The target is the tautomerase cis-CaaD-like domain-containing protein.

Target sequence: MPLYTLTTQHGALSSDAKAKLAMELTNLHSDFAGVPKNWVHVVFQDYAPGSGFTAGEPAATAALTLLMRAGRPPEYKRELIQRLWKLFQTATGAPDDQIVIGIQDVPASQAMEMGQVMPDVANE

Starting binder sequence: SEEERRMRRRLRRVLREAYEAASTAEEFLENLARAAEEEARRGNEEVAIMLDGLANAPWYKRQVIKLWEEYRDSPEFLRKVFNLALEIYYPGR

A model of the two together, with the target as the first chain:
């Protein structure tokens, strides 16, 4: 983990733009968090034109959801979201009122990756 | 686990040695970066990742500097840096 899920209207990002954004998200997260790049996963989930809405009106609404391990402080997450916002807005070109980014924390006991359930580690 | 206990002991020792050899936050960070490379060569991957994160990840580097400035003469300094290192690899407390 972390797992990035990007939901944009089909056609909003070309295949090349998706590959570039996936690389940039991986680098941004690895550099910011101090974790290996091979922990970072990125998935794109396009929706058909006409299936996006903002304020009840048709829109090319763009969403980024980050599933990450719980335990980082709110200030850390706020700074990460701000960096993600800049990157995602640049990549999509979407107006601010059509973008949403959210973080979902996952406890260690509810995450499994690389074939392993993640250990709980107590502070000292 | 026994592996976790060994990792914790190794991390504490490396942090203490880096601290004892440093007069400034910059020297401490440089010592952590060098130790990260050495631990990687020794195959201590978890310790290497945590040390590299403390020295080079922007958020964690800033936290280390803040801890140095506030706690460098306190017995709590090494404990606080140790917990910060654990956050990098083992979040979820």
């Amino acid at each position: 983990m972390p797992l990035y899920t990007l939901t944009t209207q089909h056609g909003a990002l070309s295949s090349d733009a998706k590959a570039k954004l996936a690389m940039e998200l991986t680098n941004l997260h690895s550099d910011f968090a101090g974790v290996p790049k091979n922990w970072v996963h990125v998935v794109f989930q396009d929706y058909a034109p006409g299936s996006g809405f903002t304020a009840g009106e048709p829109a090319a609404t763009a969403a980024l959801t980050l599933l990450m391990r719980a335990g980082r402080p709110p200030e850390y997450k706020r700074e990460l979201i701000q960096r993600l916002w800049k990157l995602f807005q640049t990549a999509t070109g979407a107006p601010d009122d059509q973008i949403v980014i959210g973080i979902q924390d996952v406890p260690a006991s509810q995450a499994m990756e690389m074939g392993q359930v993640m250990p709980d580690v107590a502070n000292e | 686990s026994e592996e976790e206990r060994r990792m914790r002991r190794r991390l504490r020792r490396v942090l203490r040695e880096a601290y004892e050899a440093a007069s400034t936050a910059e020297e401490f960070l440089e010592n952590l970066a060098r130790a990260a490379e050495e631990e990687a060569r020794r195959g201590n991957e978890e310790v290497a990742i945590m040390l590299d994160g403390l020295a080079n990840a922007p958020w964690y580097k800033r936290q280390v500097i803040k801890l140095w400035e506030e706690y460098r003469d306190s017995p709590e300094f090494l404990r606080k840096v140790f917990n910060l290192a654990l956050e990098i690899y083992y979040p979820g407390r």

All structures and outcomes here are computed, with each variant judged from its predicted interface rather than by experiment.

## Variant 1

Pro91Leu makes the binder far more likely to bind, by the model. The proline, in helix 5, only grazes target Arg69, Ala70 and Arg72. Leucine packs against target Gly71, Arg72 and Val121 and forms a backbone hydrogen bond to Arg72, while binder Glu87 and Ile88 lose theirs. Elsewhere, binder Pro58, Trp59 and Tyr90 gain contacts with target Phe32, Pro73 and Met118, respectively. A longer nonpolar side chain and a less constrained backbone probably fit these target loops better. This variant becomes the parent sequence.

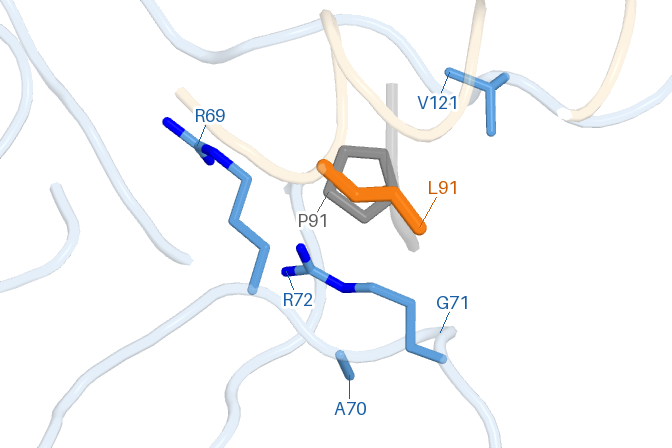
Pro91Leu beside target Gly71, Arg72 and Val121, with the old side chain gray, the new one orange and target residues blue. Throughout, dashed lines are the polar contacts of just the one model drawn; some don't hold up in repeat predictions, and the text doesn't count them.

## Variant 2

Arg8Lys leaves the predicted likelihood of binding about the same. Either residue forms a salt bridge from helix 1 to target Glu124, suggesting that either positive group serves. The parent sequence is kept.

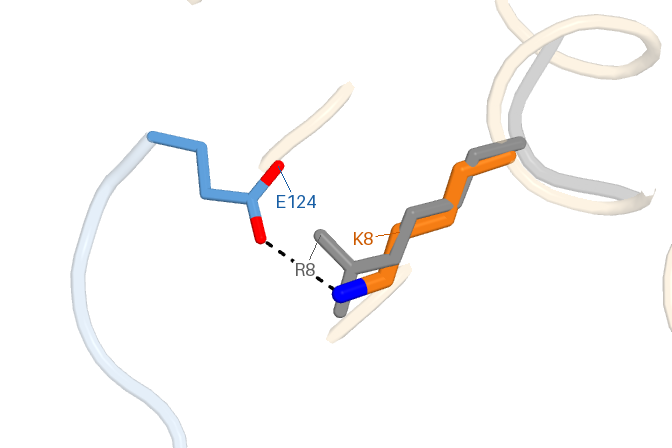
Arg8Lys beside target Glu124.

## Variant 3

With Ala57Thr+Glu87Asp, the model finds binding less likely. Threonine in the binder loop stays in light contact with target Asp31, Phe32 and Gly34, but no longer Ala33. The shorter aspartate in helix 5 only brushes target Arg72, against which glutamate packs. Binder Tyr60 and Tyr90 also lose their packing with target Ala33 and Pro119, respectively. Either substitution could be responsible, and neither is kept.

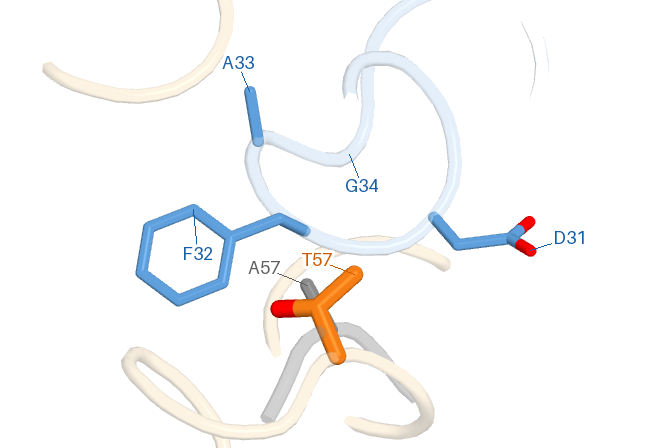
Ala57Thr beside target Asp31 through Gly34.

## Variant 4

Arg41Ala is about as likely to bind as the parent sequence, by the model. Neither side chain at this helix 2 position has a steady target contact. Binder Pro58 loses its packing against target Phe32 at no evident cost. The substitution is not adopted.

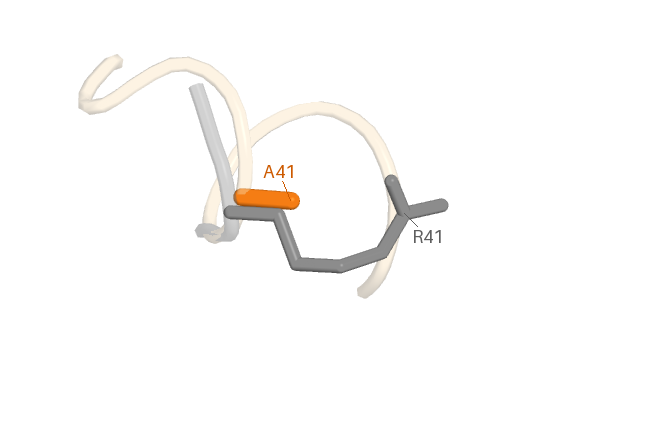
Arg41Ala, with no target residue near enough to draw.

## Variant 5

By the model, Ala57Gly is far less likely to bind. Alanine lightly touches target Asp31 through Gly34, whereas glycine reaches only Asp31 and Phe32, and binder Pro58 gains packing against target Asp31. The methyl group may fill a small space or restrain the binder loop. Alanine stays.

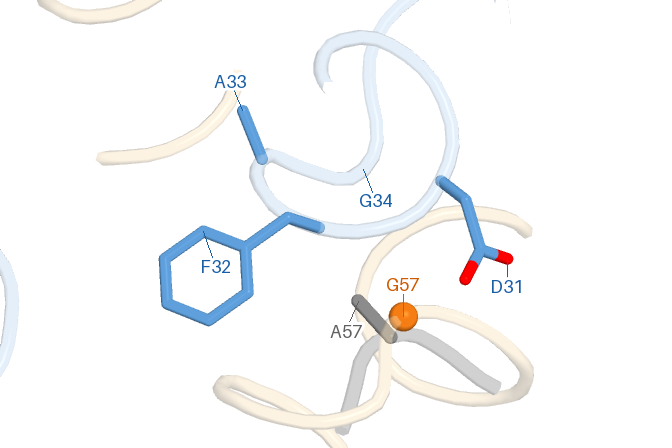
Ala57Gly near target Asp31 through Gly34.

## Variant 6

Ala57His makes binding far less likely in the model. Histidine replaces alanine's light contacts with packing against target Asp31 and Gly34 and a hydrogen bond to the Asp31 backbone, but binder Pro58 no longer rests against target Phe32. Taken with the glycine result, this suggests that the site suits a small side chain and that added contacts need not improve the fit. Histidine is discarded.

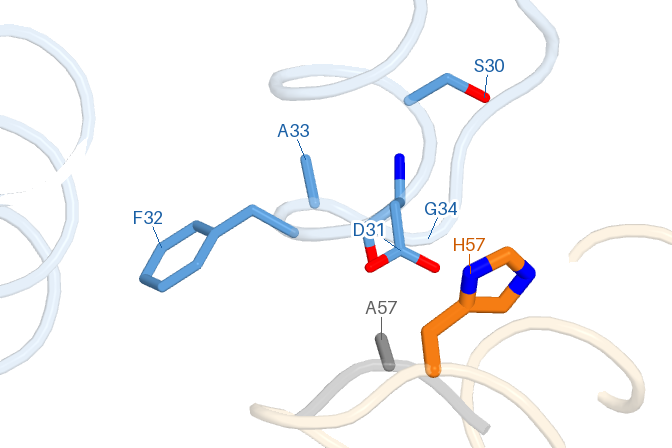
Ala57His beside target Ser30 through Gly34.

## Variant 7

The model rates Arg9Glu+Ala57Gly less likely to bind. Binder position 9, in helix 1, has no steady target contact with either charge. Gly57 retains only a glancing contact with target Asp31, against which binder Pro58 again packs. Glycine probably causes the decline, though the contacts do not explain why it is milder than with Ala57Gly alone. Neither substitution is retained.

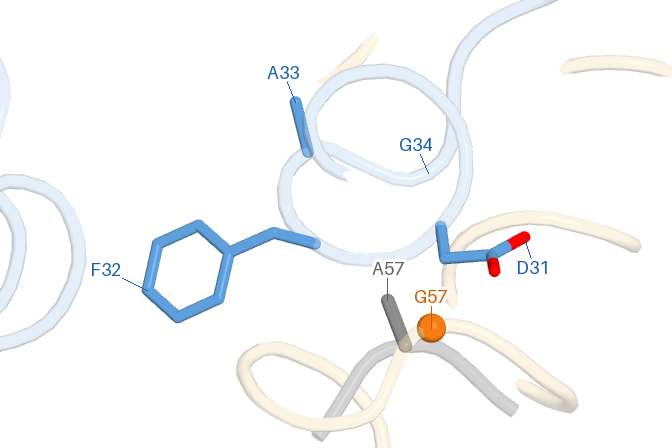
Ala57Gly with target Asp31 through Gly34.

## Variant 8

Arg8Lys+Pro58Glu is more likely to bind, according to the model. Lys8 preserves the salt bridge to target Glu124. Glu58, in helix 4, keeps proline's packing against target Phe32 and adds a salt bridge to target Arg83 and a backbone-to-backbone hydrogen bond with target Asp31. Binder Trp59 gains a similar bond with target Phe32 and packs against target Glu79. Binder Tyr60 and Glu87 lose packing with target Tyr76 and Arg72, respectively, and binder Arg79 loses a hydrogen bond to target Glu124.

Since Arg8Lys alone is neutral, Pro58Glu probably supplies the gain: unlike proline, glutamate offers a backbone NH and a complementary charge. Both substitutions enter the parent sequence.

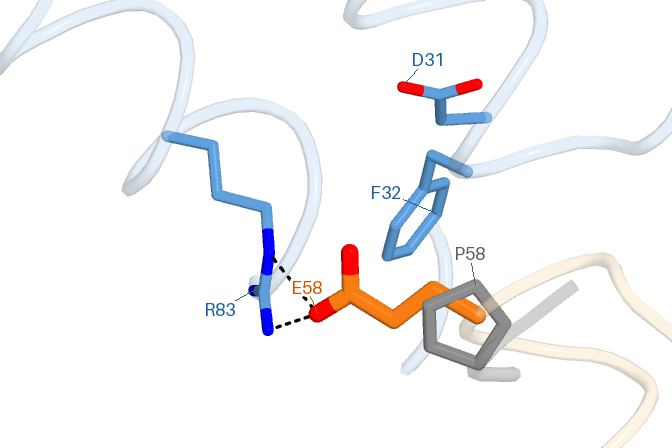
Pro58Glu beside target Asp31, Phe32 and Arg83.

## Variant 9

Binding is predicted to be far less likely with Ile49Phe+Leu91Trp. Phenylalanine in helix 3 keeps isoleucine's contact with target Pro36 but loses target Trp39. Tryptophan still packs against target Gly71 and Arg72 and adds Val121, but lacks leucine's backbone hydrogen bond to Arg72. Binder Tyr90 also loses its packing with target Met118. Either aromatic replacement may be too bulky, and both are dropped.

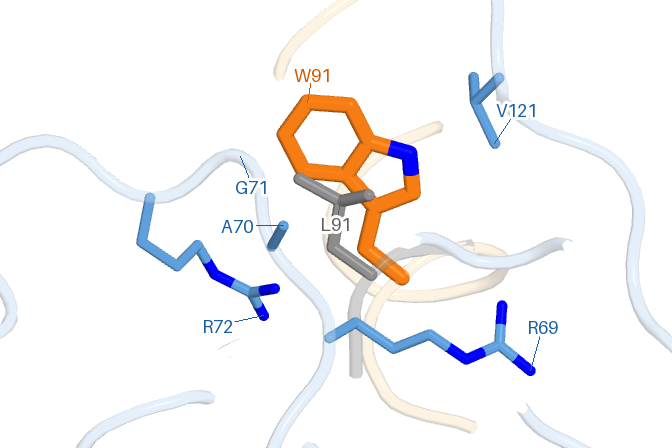
Leu91Trp beside target Gly71, Arg72 and Val121.

## Variant 10

Arg41Ala, now made in the updated parent sequence, has little effect on the modelled likelihood of binding. Neither residue engages the target steadily, and arginine is retained.

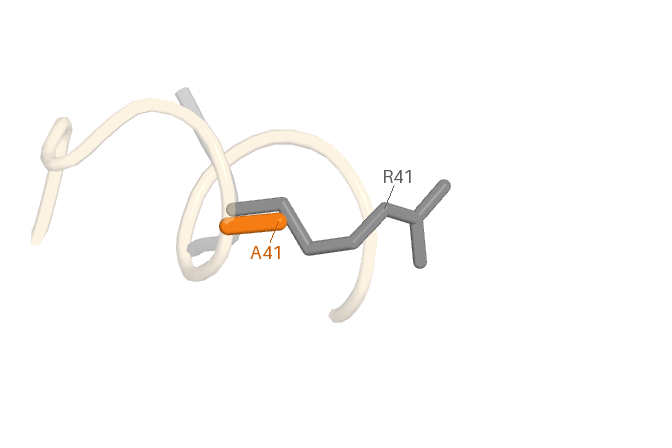
Arg41Ala, without target residues in drawing range.

## Variant 11

Tyr71Glu is neither more nor less likely to bind, by the model. This helix 4 position lacks a steady target contact before and after. Binder Tyr90 trades packing against target Met118 for a backbone hydrogen bond to target Arg69. The parent sequence stands.

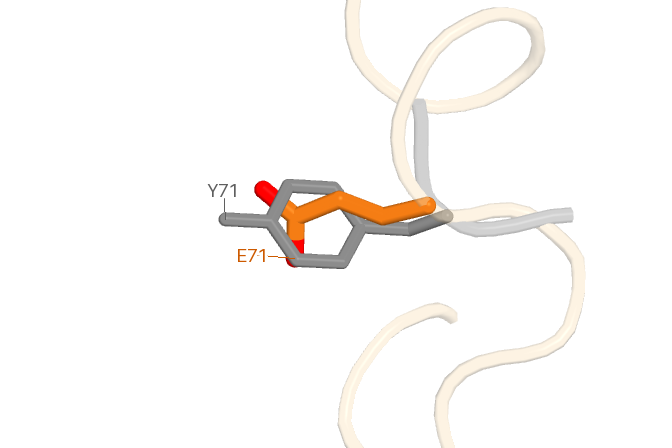
Tyr71Glu, with no target residue close enough to show.

## Variant 12

For Arg42Glu+Tyr71Glu, the computed likelihood of binding is essentially unchanged. Neither position holds a target contact before or after, which may explain why even a charge reversal in helix 2 is tolerated. Binder Tyr90 makes the same trade as with Tyr71Glu alone. Neither substitution is carried forward.

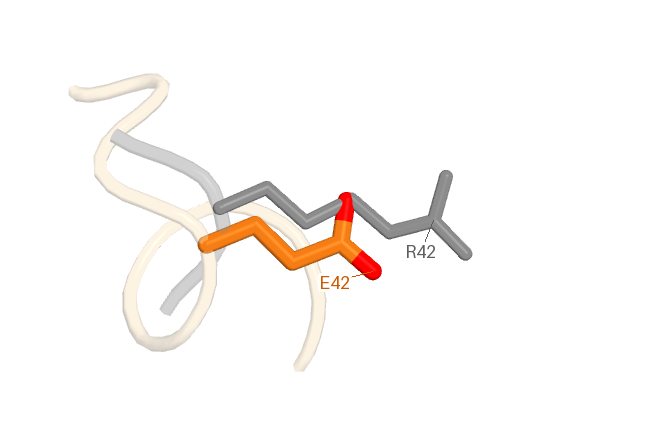
Arg42Glu, with no target residue within drawing distance.

## Variant 13

Ala57Asn+Gly92Tyr is far less likely to bind, in the model's estimate. In the parent sequence, Ala57 brushes target Asp31 through Gly34, and Gly92 in helix 5 brushes target Pro2, Val35, Trp39 and Arg72. The variant cannot be placed reliably on the target, so its contacts offer no explanation. Crowding at either position is plausible, and both small residues stay.

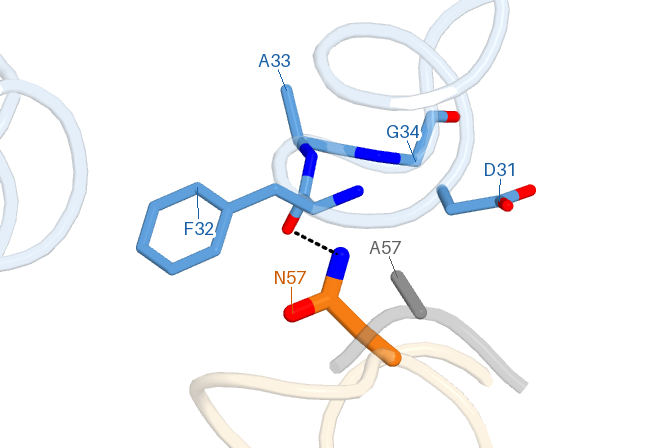
Ala57Asn with target Asp31 through Gly34.

## Variant 14

The model makes Ile49Asn+Ile88Met far less likely to bind. Polar Asn49 keeps target Pro36 but loses Trp39, as Phe49 does. Met88, in helix 5, packs against target Gly34, replacing light contacts with Ala33 through Val35 and Trp39. Binder Glu87 regains target Arg72, while binder Tyr90 loses target Met118 and replaces binder Arg93 in bonding to target Arg69. Lost Trp39 packing may contribute, but neither substitution is isolated. Both are discarded.

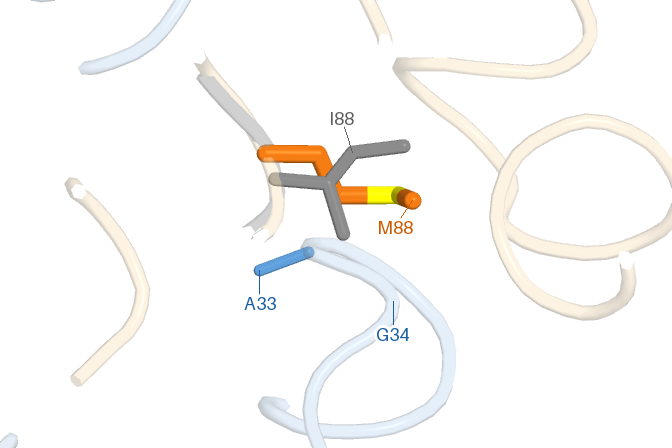
Ile88Met beside target Ala33 and Gly34.

## Variant 15

With Gly53Thr+Tyr90Trp, the binder is predicted to be far less likely to bind. Threonine in helix 3 turns a faint contact with target Gly34 into packing and a hydrogen bond to its backbone, and binder Ala57 settles against target Ala33. Trp90 keeps target Pro119 and Val121, loses Met118 and gains a backbone hydrogen bond to Arg69. Binder Arg93 loses that bond, and binder Tyr89 loses its packing with target Trp39. Added bulk at either site may shift helix 5. Neither substitution is kept.

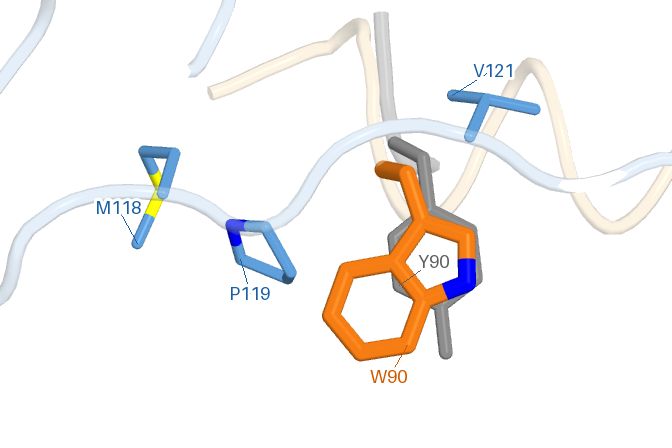
Tyr90Trp beside target Met118, Pro119 and Val121.

## Variant 16

Asn56Arg+Asn83Thr leaves binding about equally likely, by the model. Binder position 56, in helix 3, only skims target Asp31 with either residue. In helix 5, Thr83 gives up asparagine's packing against target Asn123 and its hydrogen bond to the Glu124 backbone, and binder Arg79 loses its packing with target Glu124. These contacts appear dispensable here. The parent sequence is unchanged.

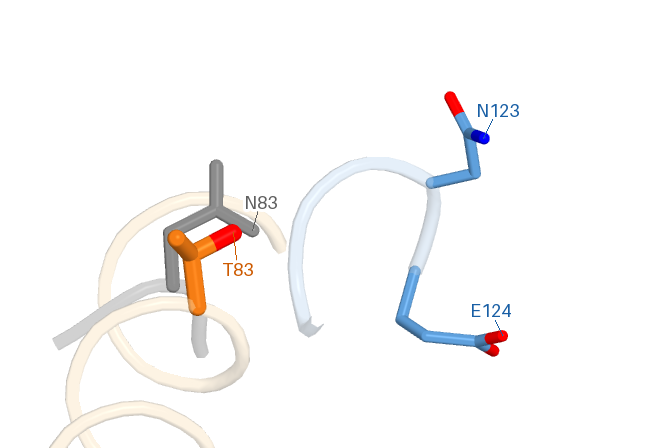
Asn83Thr near target Asn123 and Glu124.

## Variant 17

The model finds Tyr60Asp about as likely to bind as the parent sequence. Tyrosine, in helix 4, packs against target Ala33 and hydrogen-bonds to target Arg72. Aspartate instead forms a salt bridge with that arginine, as does binder Glu87, while binder Leu91 loses its backbone bond to it. Binder Tyr90 again exchanges target Met118 for Arg69. The new charge pairs may offset the losses. Tyrosine is retained.

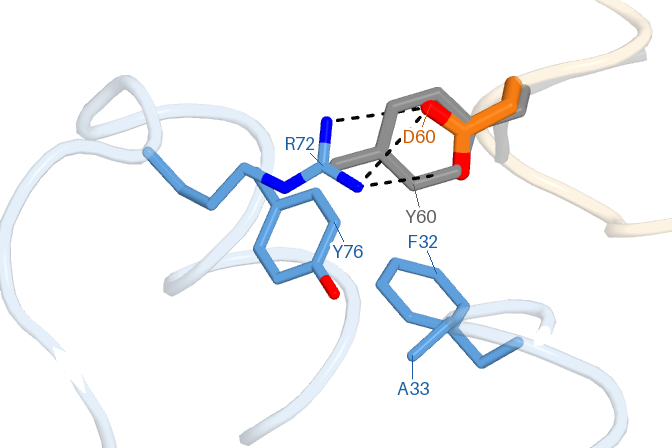
Tyr60Asp among target Phe32, Ala33, Arg72 and Tyr76.

## Final design

The best design carries Arg8Lys+Pro58Glu+Pro91Leu and is far more likely to bind than the starting sequence, by the model, with a confidently predicted interface.

Final binder sequence: SEEERRMKRRLRRVLREAYEAASTAEEFLENLARAAEEEARRGNEEVAIMLDGLANAEWYKRQVIKLWEEYRDSPEFLRKVFNLALEIYYLGR

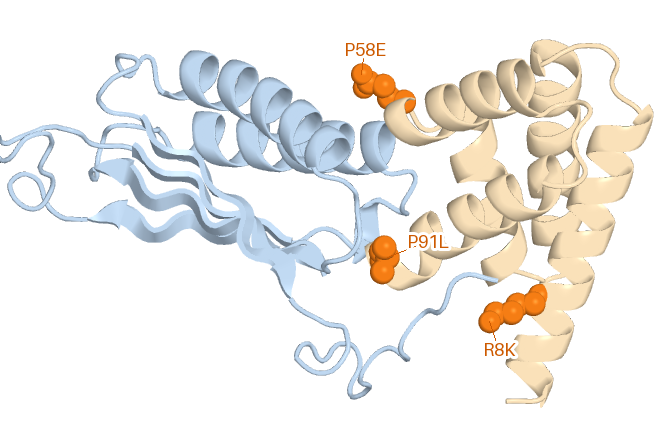
The final complex, with the target pale blue, the binder pale orange and side chains that differ from the start as orange spheres.

The predictions favor leucine at binder position 91, against target Gly71 and Arg72, and glutamate at 58, pairing with target Arg83. Each replaces a proline and gains a backbone hydrogen bond. Much of the remaining interface is nonpolar: binder Trp59 lies among target Phe32, Pro73 and Tyr76, binder Ile49 and Tyr89 meet target Trp39, and binder Leu86 and Tyr90 cover target Val121. Positive side chains at binder positions 8 and 12 pair with target Glu124, and binder Arg62 pairs with target Glu79. Binder positions 12, 59, 62, 86 and 89 are never varied, so their roles rest on modelled contacts alone. Target Arg72 accepts either tyrosine or aspartate at binder position 60.

The predictions also favor alanine at binder position 57 over glycine or larger residues. On the less certain evidence of paired substitutions, they disfavor extra bulk at binder positions 53 and 90 to 92, and changes that sacrifice packing against target Trp39. Substitutions away from the interface bring no clear predicted gain.